Biochemist: The target is a CobQ/CobB/MinD/ParA nucleotide binding domain-containing protein from Gammaproteobacteria. Its largely helical site mixes hydrophobic side chains with aspartates and lysines. How does a binder cover the greasy parts while satisfying the charges beside them?

The target sequence is MKSTLGILNQLLNTTHWTLQGKGGVGKSFLSTILAQYFQSRGYEPACADTDPVNSTFYRMEELDVMLVPITEGGTVLQRLFDPLFESILSTERVSVVDNGASTFLPIAKFISSNFILEAMQEHGKQVYIHSIVTGGQAKDDTVTGLLSMIDIVKKSNTNTKIVVWQNEFWGIPEFNGTPLSEMPWIQENNSIIQGIVPIVDRNSDAFSTDIRLMNEKHMTLKQVKESDEFGFMAKSRINRVFGDIYTELDRVFDIKKAA

The starting minibinder, 89 residues long, is MRFEIDRNLDYTDSDITFLQFIDVDTPAERRGLKAAQRLLLRMLLGDGYESGDDDDGPASEEDLTPEEAEYAERFYRRMMRQRRREERR

Predicted complex (target, then binder):
């Protein structure tokens, strides 16, 4: 079956961009999950962090993240962006690009105004934009950001896809009992929405504490498993979270699934 | 003071994008813009969407100061002018 071999190689020449304008909603955690997921599936991800102020992804030393500032004075500069673009084009490796929350709007404007998605497609790259939806105080801002990404992707008329991450960590986003996947405004855009990945709160304050400690120490899953700073039960809980997310990512990207 | 929009229009995600891209300098501008965005978001997404809890912004359009309401109206009219320009293309 052609799709089994194609699935193993389907993420080569893909570039994964985390774009979220609201701070504190798990953007850098998402980027670290993606990089580790690709490693776990046999890829060698090329990782970049464009946020010179909050360089959380760059601080994940085990992921070999390159710091590539693309803004100066709050504006994306073409001369700073071009090296990032060339780096992505120079390799068939899957790439993960973590963008800072303070640069979301400048980057979104730059992408739209300079036909970046079109240029990526012309050079044989598949772009995936990863956007977060959460509950609580950030809900409206994250939903608004997702709608703007949908608009930009639709207007580009490219093969770009959006992966939506439903982050329940800060509260479950409420849609009057309707799952996000069943909302009309999601279903109307199913041609560009690749899938929804839930980050589930497992009804344990220990679970929230475990993930926060892992993030504060800038540890990969491998480092947690090898560390004396986490007890056996904490390691087990963290491993389960990552395993569940990896299963969802396999579904979103059709890994190990044939039609 | 309240800020209101035309409730008979079919708003789009392009309208949301326009509001997202407005640069603002003052807290009154930011609160006014946020009020316009929230109202448009509710109109765009319709039934089933519940606005989030936002302790730092107005709870609704009716909580705006006169200055904030004036900014919200100004930004909405800018959006409507852009929308009309795009429709003429």
């Amino acid at each position: 079956m052609k799709s089994t071999l194609g699935i193993l190689n389907q993420l080569l020449n893909t570039t994964h961009w985390t774009l979220q304008g609201k701070g504190g909603v798990g953007k850098s955690f998402l980027s670290t999950i993606l990089a580790q997921y690709f490693q776990s599936r046999g890829y060698e991800p090329a990782c970049a962090d464009t946020d010179p102020v909050n360089s959380t992804f760059y601080r994940m030393e085990e992921l070999d993240v390159m710091l590539v500032p693309i803004t100066e004075g709050g504006t994306v500069l073409q001369r700073l962006f071009d090296p990032l673009f060339e780096s992505i084009l120079s390799t068939e490796r899957v790439s993960v690009v973590d963008n800072g929350a303070s640069t979301f709007l400048p980057i979104a404007k730059f992408i739209s105004s300079n036909f970046i998605l079109e240029a990526m497609q012309e050079h044989g790259k598949q772009v995936y934009i990863h956007s977060i939806v959460t509950g609580g105080q950030a809900k409206d801002d994250t939903v608004t950001g997702l709608l703007s990404m949908i608009d930009i992707v639709k207007k580009s008329n490219t093969n770009t896809k959006i992966v939506v991450w439903q982050n329940e960590f800060w509260g479950i986003p409420e849609f009057n009992g309707t799952p996000l996947s069943e909302m009309p405004w999601i279903q109307e855009n199913n041609s560009i929405i690749q899938g929804i990945v839930p980050i589930v709160d497992r009804n344990s304050d220990a679970f929230s504490t475990d993930i926060r400690l892992m993030n504060e120490k800038h540890m990969t899953l491998k480092q947690v498993k090898e560390s004396d700073e986490f007890g056996f039960m904490a390691k087990s809980r963290i491993n389960r979270v990552f395993g569940d997310i990896y299963t969802e990512l396999d579904r979103v990207f059709d890994i190990k699934k044939a039609a | 003071m309240r800020f209101e929009i035309d409730r008979n229009l079919d708003y789009t995600d392009s309208d949301i994008t326009f509001l997202q891209f407005i640069d603002v300098d003052t807290p009154a501008e930011r609160r006014g813009l946020k009020a316009a965005q929230r109202l448009l978001l509710r109109m765009l997404l319709g039934d089933g969407y519940e606005s989030g809890d936002d302790d730092d912004g107005p709870a609704s359009e009716e909580d705006l100061t006169p200055e904030e309401a004036e900014y919200a109206e100004r930004f909405y009219r800018r959006m409507m002018r852009q929308r009309r320009r795009e429709e003429r293309r």

Structural biologist: All structures and binding outcomes here are computed, not measured. The binder's first helix lies against target residues L105, L147 and D151, while its second helix and the following loop gather around target D140. Residues numbered above 100 are the target's, and the rest are the binder's unless I say otherwise. Each step is compared with the parent, the best design so far.

Biochemist: What does S14Y/T17L/D53E do?

Structural biologist: In the first helix, S14 and T17 hydrogen-bond to D151, and S14 also to K155. Loop residue D53 grazes G136 and Q137. The variant comes out behind in the prediction. The binder shifts, with L17 against F104, L105, T144 and S148, E53 bonding backbone to backbone with G136, and Y14 finding no lasting partner. The new contacts probably fail to repay the lost hydrogen bonds.

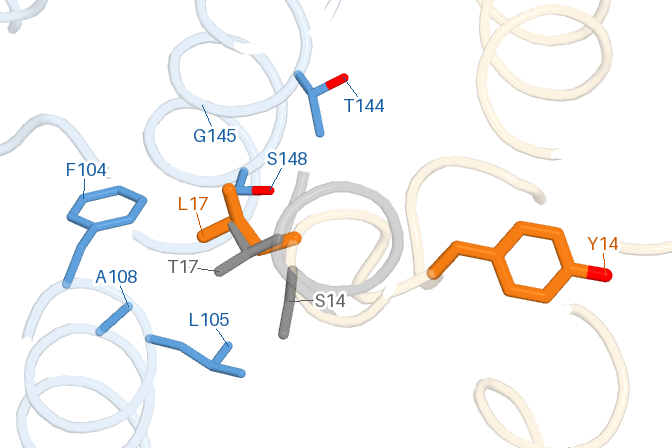
T17L and S14Y near target F104, L105, T144 and S148, with the old binder laid onto the new pose; old side chains are gray, new ones orange and target residues blue. In every panel, a dashed line is a polar contact in that particular model; some don't hold up in repeat predictions, and the text doesn't count them.

Biochemist: And F21G/D55P/R74E?

Structural biologist: F21 rests on L105, A108 and K109, loop residue D55 hydrogen-bonds to Q137, and R74, in the third helix, has no stable target contact. The set is predicted to be neutral, so the parent stays. G21 only brushes L105, and P55 leans on Q137. New contacts from I16 to T144 and T17 to S148 may offset the missing ring.

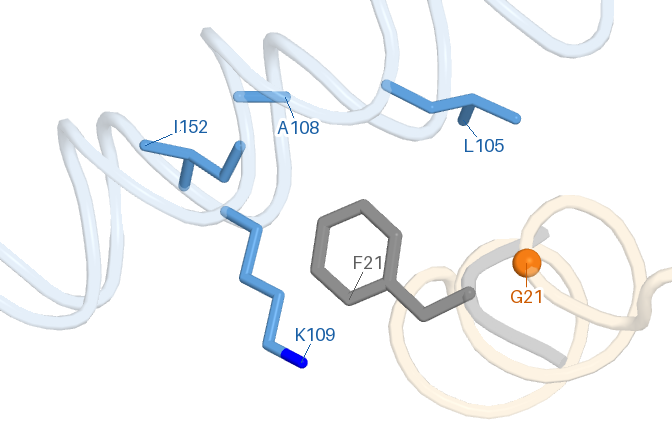
F21G beside target L105, A108, K109 and I152.

Biochemist: How about D13L/D23G/L45E?

Structural biologist: D13 lies against L147 and D151 and pairs with K154. D23 forms a salt bridge with K109, and L45, in the second helix, nestles against L147 and W185. This is a large predicted loss. The binder cannot be placed reliably, so there are no new contacts to read. A carboxylate facing L45's hydrophobic partners is a plausible cause, though no swap is isolated.

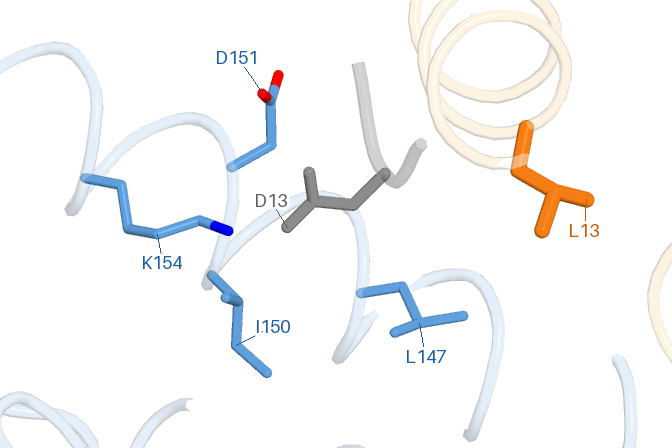
D13L near target L147, I150, D151 and K154, with the variant laid onto the parent's pose.

Biochemist: What about D13F alone?

Structural biologist: That removes the same first-helix aspartate, with its salt bridge to K154 and its closeness to the like-charged D151. The swap is expected to help, and the variant becomes the parent. F13 covers L147, I150 and D151, and I16 now meets T144. Hydrophobic packing and relief of repulsion apparently outweigh the lost salt bridges, including D23's to K109.

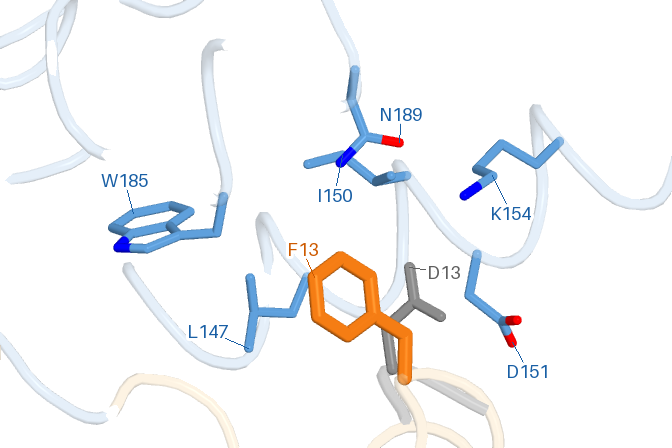
D13F among target L147, I150, D151, K154 and W185.

Biochemist: What happens with R77E?

Structural biologist: R77 sits in the third helix without a steady target partner. The prediction is essentially unchanged, and the swap is not kept. E77 finds no partner either, although D23 regains its bridge to K109. The reversed charge is probably too peripheral to matter.

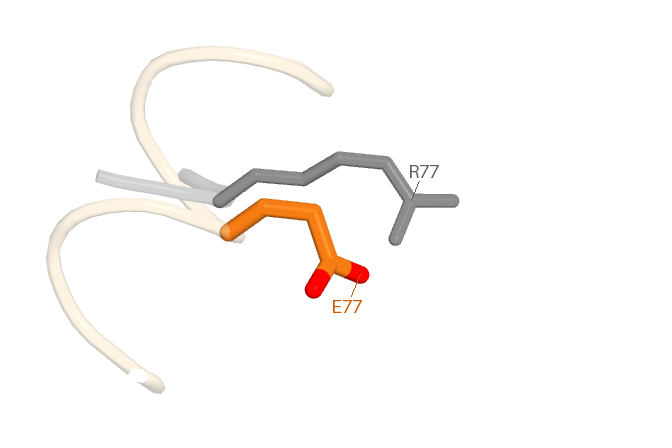
R77E, with no target residue close enough to draw.

Biochemist: And I16S/F21R/D54A?

Structural biologist: I16 touches T144, F21 lies on A108 and K109, and loop residue D54 is near the like-charged D141. The variant underperforms badly in silico. In a shifted pose, S16 makes a backbone hydrogen bond to S148, R21 meets L105 and A54 skims Q137. F13 loses its hold on L147, I150 and D151, suggesting that the swaps together unseat the first helix.

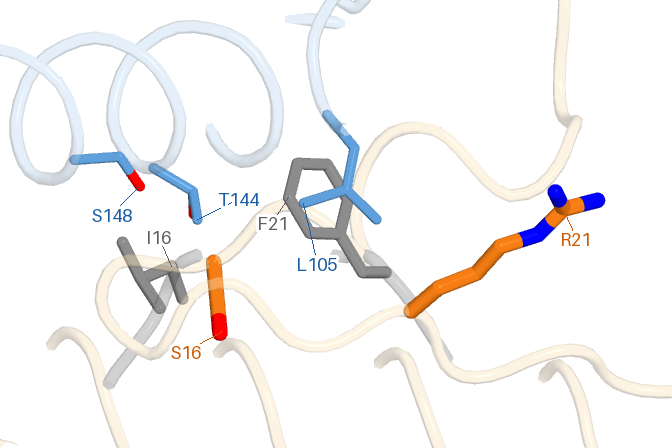
I16S and F21R near target L105, T144 and S148, with the old binder laid onto the new pose.

Biochemist: Where does F13Y/L45R/E50R land?

Structural biologist: F13 and L45 share the patch formed by L147, I150 and W185. E50 makes a backbone hydrogen bond to K139, touches N176 and sits near E174. The variant comes out far behind in the prediction, with no dependable binding geometry. Either charge at position 45 has now accompanied a large loss, which hints that it needs a hydrophobe, but the other swaps could contribute.

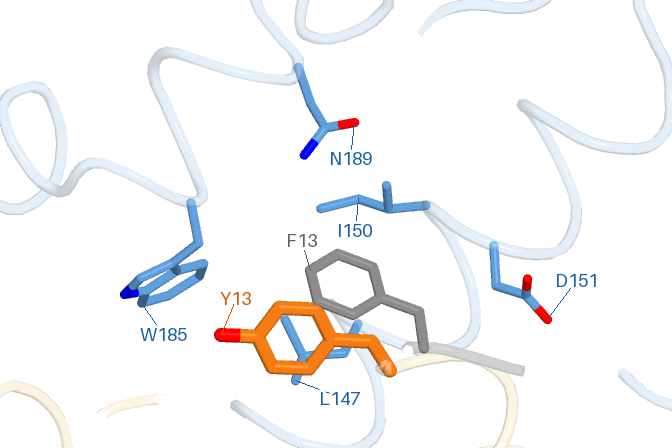
F13Y near target L147, I150, D151 and W185, with the variant laid onto the parent's pose.

Biochemist: What does S51P do?

Structural biologist: S51, in the loop, makes only glancing contact with D140. The swap is predicted to be neutral and is left out. Proline touches D140 just as lightly, so the position seems to tolerate a restricted backbone without profiting from it.

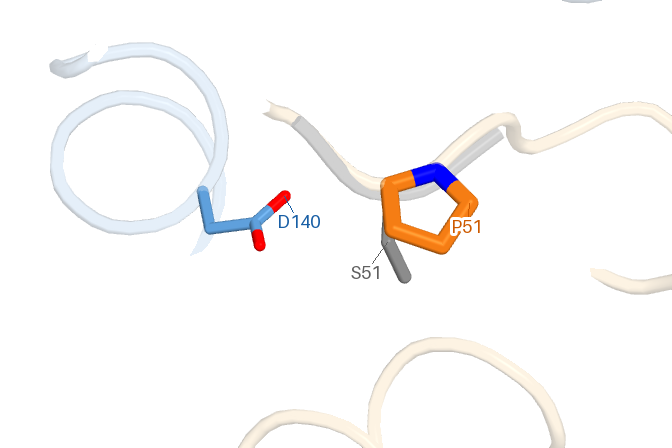
S51P beside target D140.

Biochemist: And F13K?

Structural biologist: The ring being replaced covers L147, I150 and D151. Lysine is predicted to be strongly deleterious. It touches the same residues, so the contacts alone don't explain the result. My inference is that burying a charge beside L147 and I150 is costly, even with D151 nearby. That also fits phenylalanine outperforming aspartate.

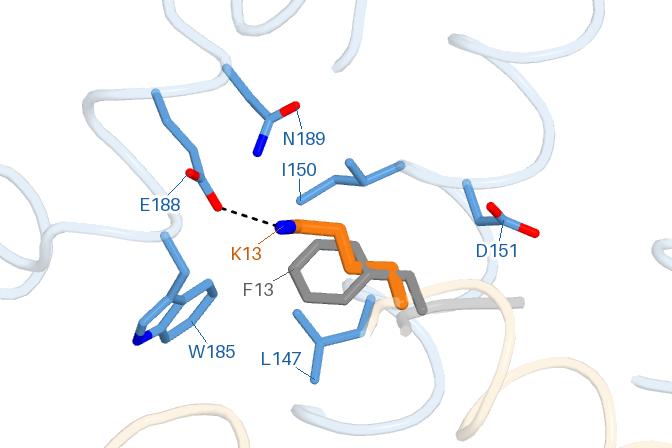
F13K among target L147, I150, D151 and W185.

Biochemist: How does S51P/D55E/G57A fare?

Structural biologist: All are loop positions. S51 grazes D140, D55 touches Q137 and forms a salt bridge with the target's K22, and G57 has no regular partner. The combination outperforms in silico and becomes the parent. E55 hydrogen-bonds to Q137, and D53 gains a backbone-to-backbone bond with G136, while P51 stays marginal and A57 unengaged. The loop may fit better. Since S51P alone is neutral, the gain probably needs at least one of the other swaps.

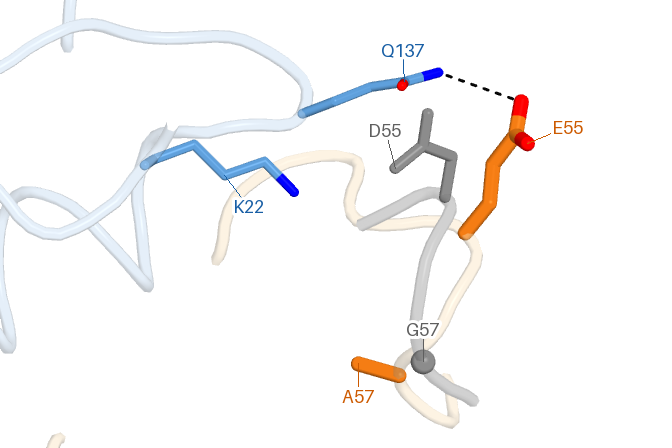
D55E and G57A, shown with target K22 and Q137.

Biochemist: What about K34H/P51R/D53Y?

Structural biologist: K34, in the second helix, forms a salt bridge with D141. P51 brushes K139 and D140, and D53 holds G136 and Q137. These swaps are expected to hurt. H34 and Y53 scarcely reach the old partners, and R51 has no steady contact. Losing the salt bridge and the backbone bond could explain it, though their shares can't be separated.

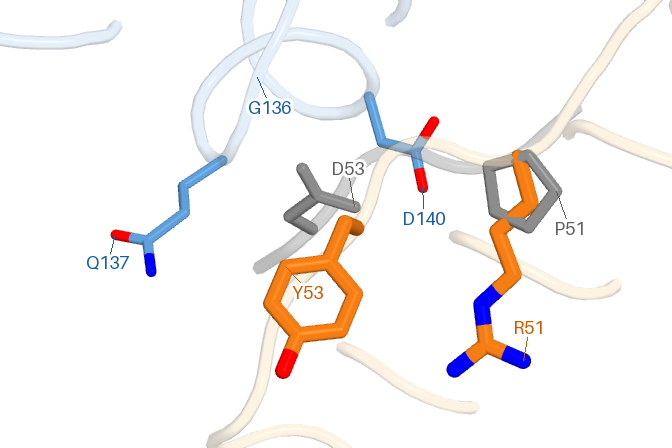
D53Y and P51R near target G136, Q137 and D140.

Biochemist: And A36V/D47E/P66E?

Structural biologist: These lie in the second helix, the loop and the third helix, and none consistently touches the target. The result is a predicted gain, and all are carried forward. The new side chains make no steady contacts either. Elsewhere, Q37 gains hydrogen bonds to D141 and T144, G48 gains a backbone bond to N176, and Y49 leaves F175. The effect looks indirect, and the contacts don't reveal which swap causes it.

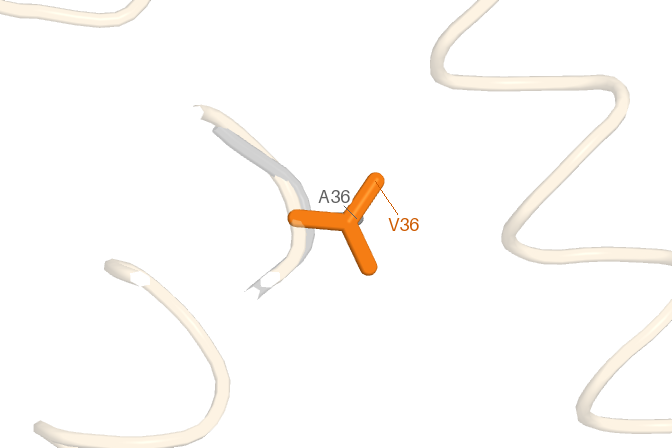
A36V, with no target residue within drawing range.

Biochemist: What comes of Q20T/Y49H/D54H?

Structural biologist: Q20, in the first helix, lies against L105 and T144 and hydrogen-bonds to S148. Y49 rests on K139 and bonds to D140, while D54 sits near D141. The variant falls far behind in the prediction. T20 keeps the S148 bond but loses the packing, and neither histidine engages the target. The shorter side chains at 20 and 49 may lack the necessary reach.

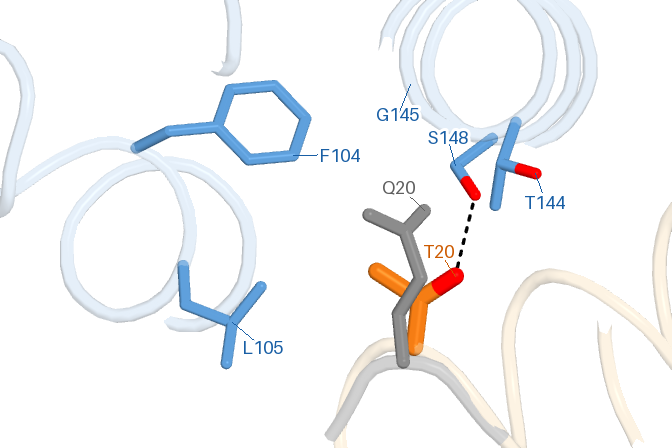
Q20T near target F104, L105, T144 and S148.

Biochemist: How about E55H?

Structural biologist: In this parent, E55 only skims Q137. The variant comes out level in silico and is not adopted. H55 lies against Q137 and hydrogen-bonds to it, so a closer contact here apparently adds little.

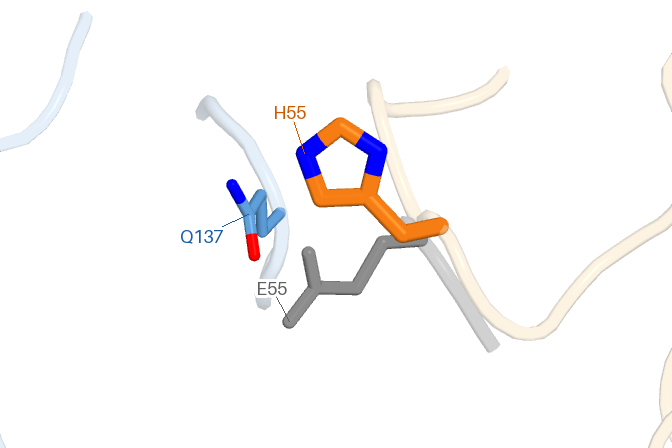
E55H beside target Q137.

Biochemist: And S14R/Q20T/L41Y?

Structural biologist: S14 hydrogen-bonds to D151 and K155, Q20 contacts L105, T144 and S148, and L41, in the second helix, presses against D140. The set is expected to hurt severely, and no trustworthy pose emerges. Larger residues at 14 and 41 might crowd the interface. Q20T has also appeared in another large loss, but never alone.

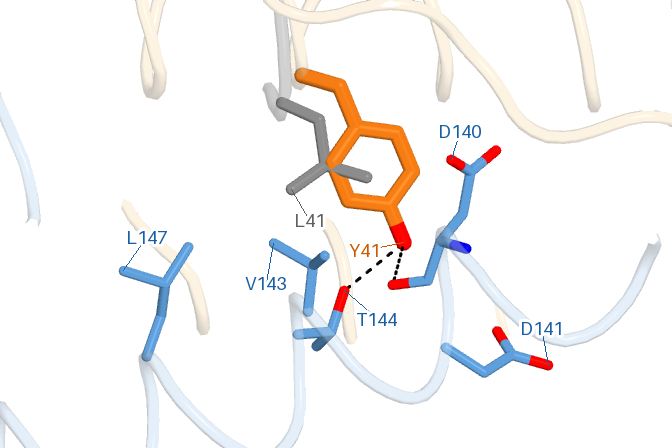
L41Y near target D140, V143, T144 and L147, with the variant laid onto the parent's pose.

Biochemist: Which design is best overall?

Structural biologist: The one carrying D13F/A36V/D47E/S51P/D55E/G57A/P66E. It comes out far ahead of the start in the prediction, with a confidently modelled interface.

Its sequence is MRFEIDRNLDYTFSDITFLQFIDVDTPAERRGLKAVQRLLLRMLLGEGYEPGDDEDAPASEEDLTEEEAEYAERFYRRMMRQRRREERR

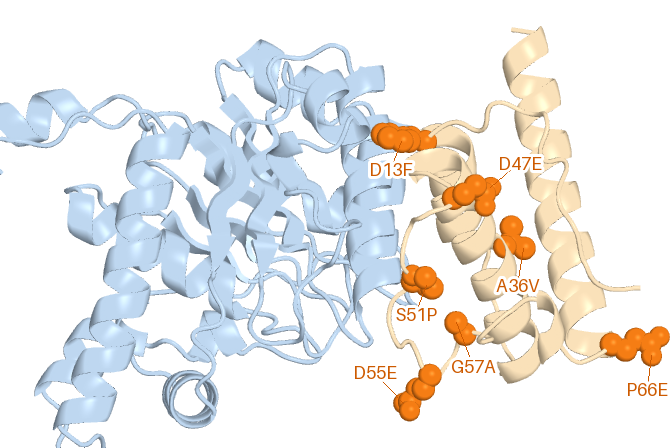
The whole final complex, with the target pale blue, the binder pale orange and the side chains that differ from the start as orange spheres.

Biochemist: So what does this target want from a binder?

Structural biologist: The predictions favor hydrophobic cover for target L147, I150 and W185, supplied by binder F13 and L45. The evidence is cleanest at 13, where phenylalanine beats both aspartate and lysine. Along the first helix, they favor small hydrogen-bonding residues at 14 and 17 facing D151, a hydrophobe at 16 and glutamine's reach at 20. The ring at 21 appears dispensable in at least one combination.

Target D140 and D141 are met by positive R38 and K34, with hydrogen bonds from Q37 and Y49 and packing from L41. The loop adds backbone bonds to G136, K139 and N176, and tolerates some variation at 51 and 55.

The predictions argue against charge at 13. More tentatively, because those swaps come in groups, they disfavor charge at 45, bulk at 14 and 41, and shorter side chains at 16, 20, 34 and 49.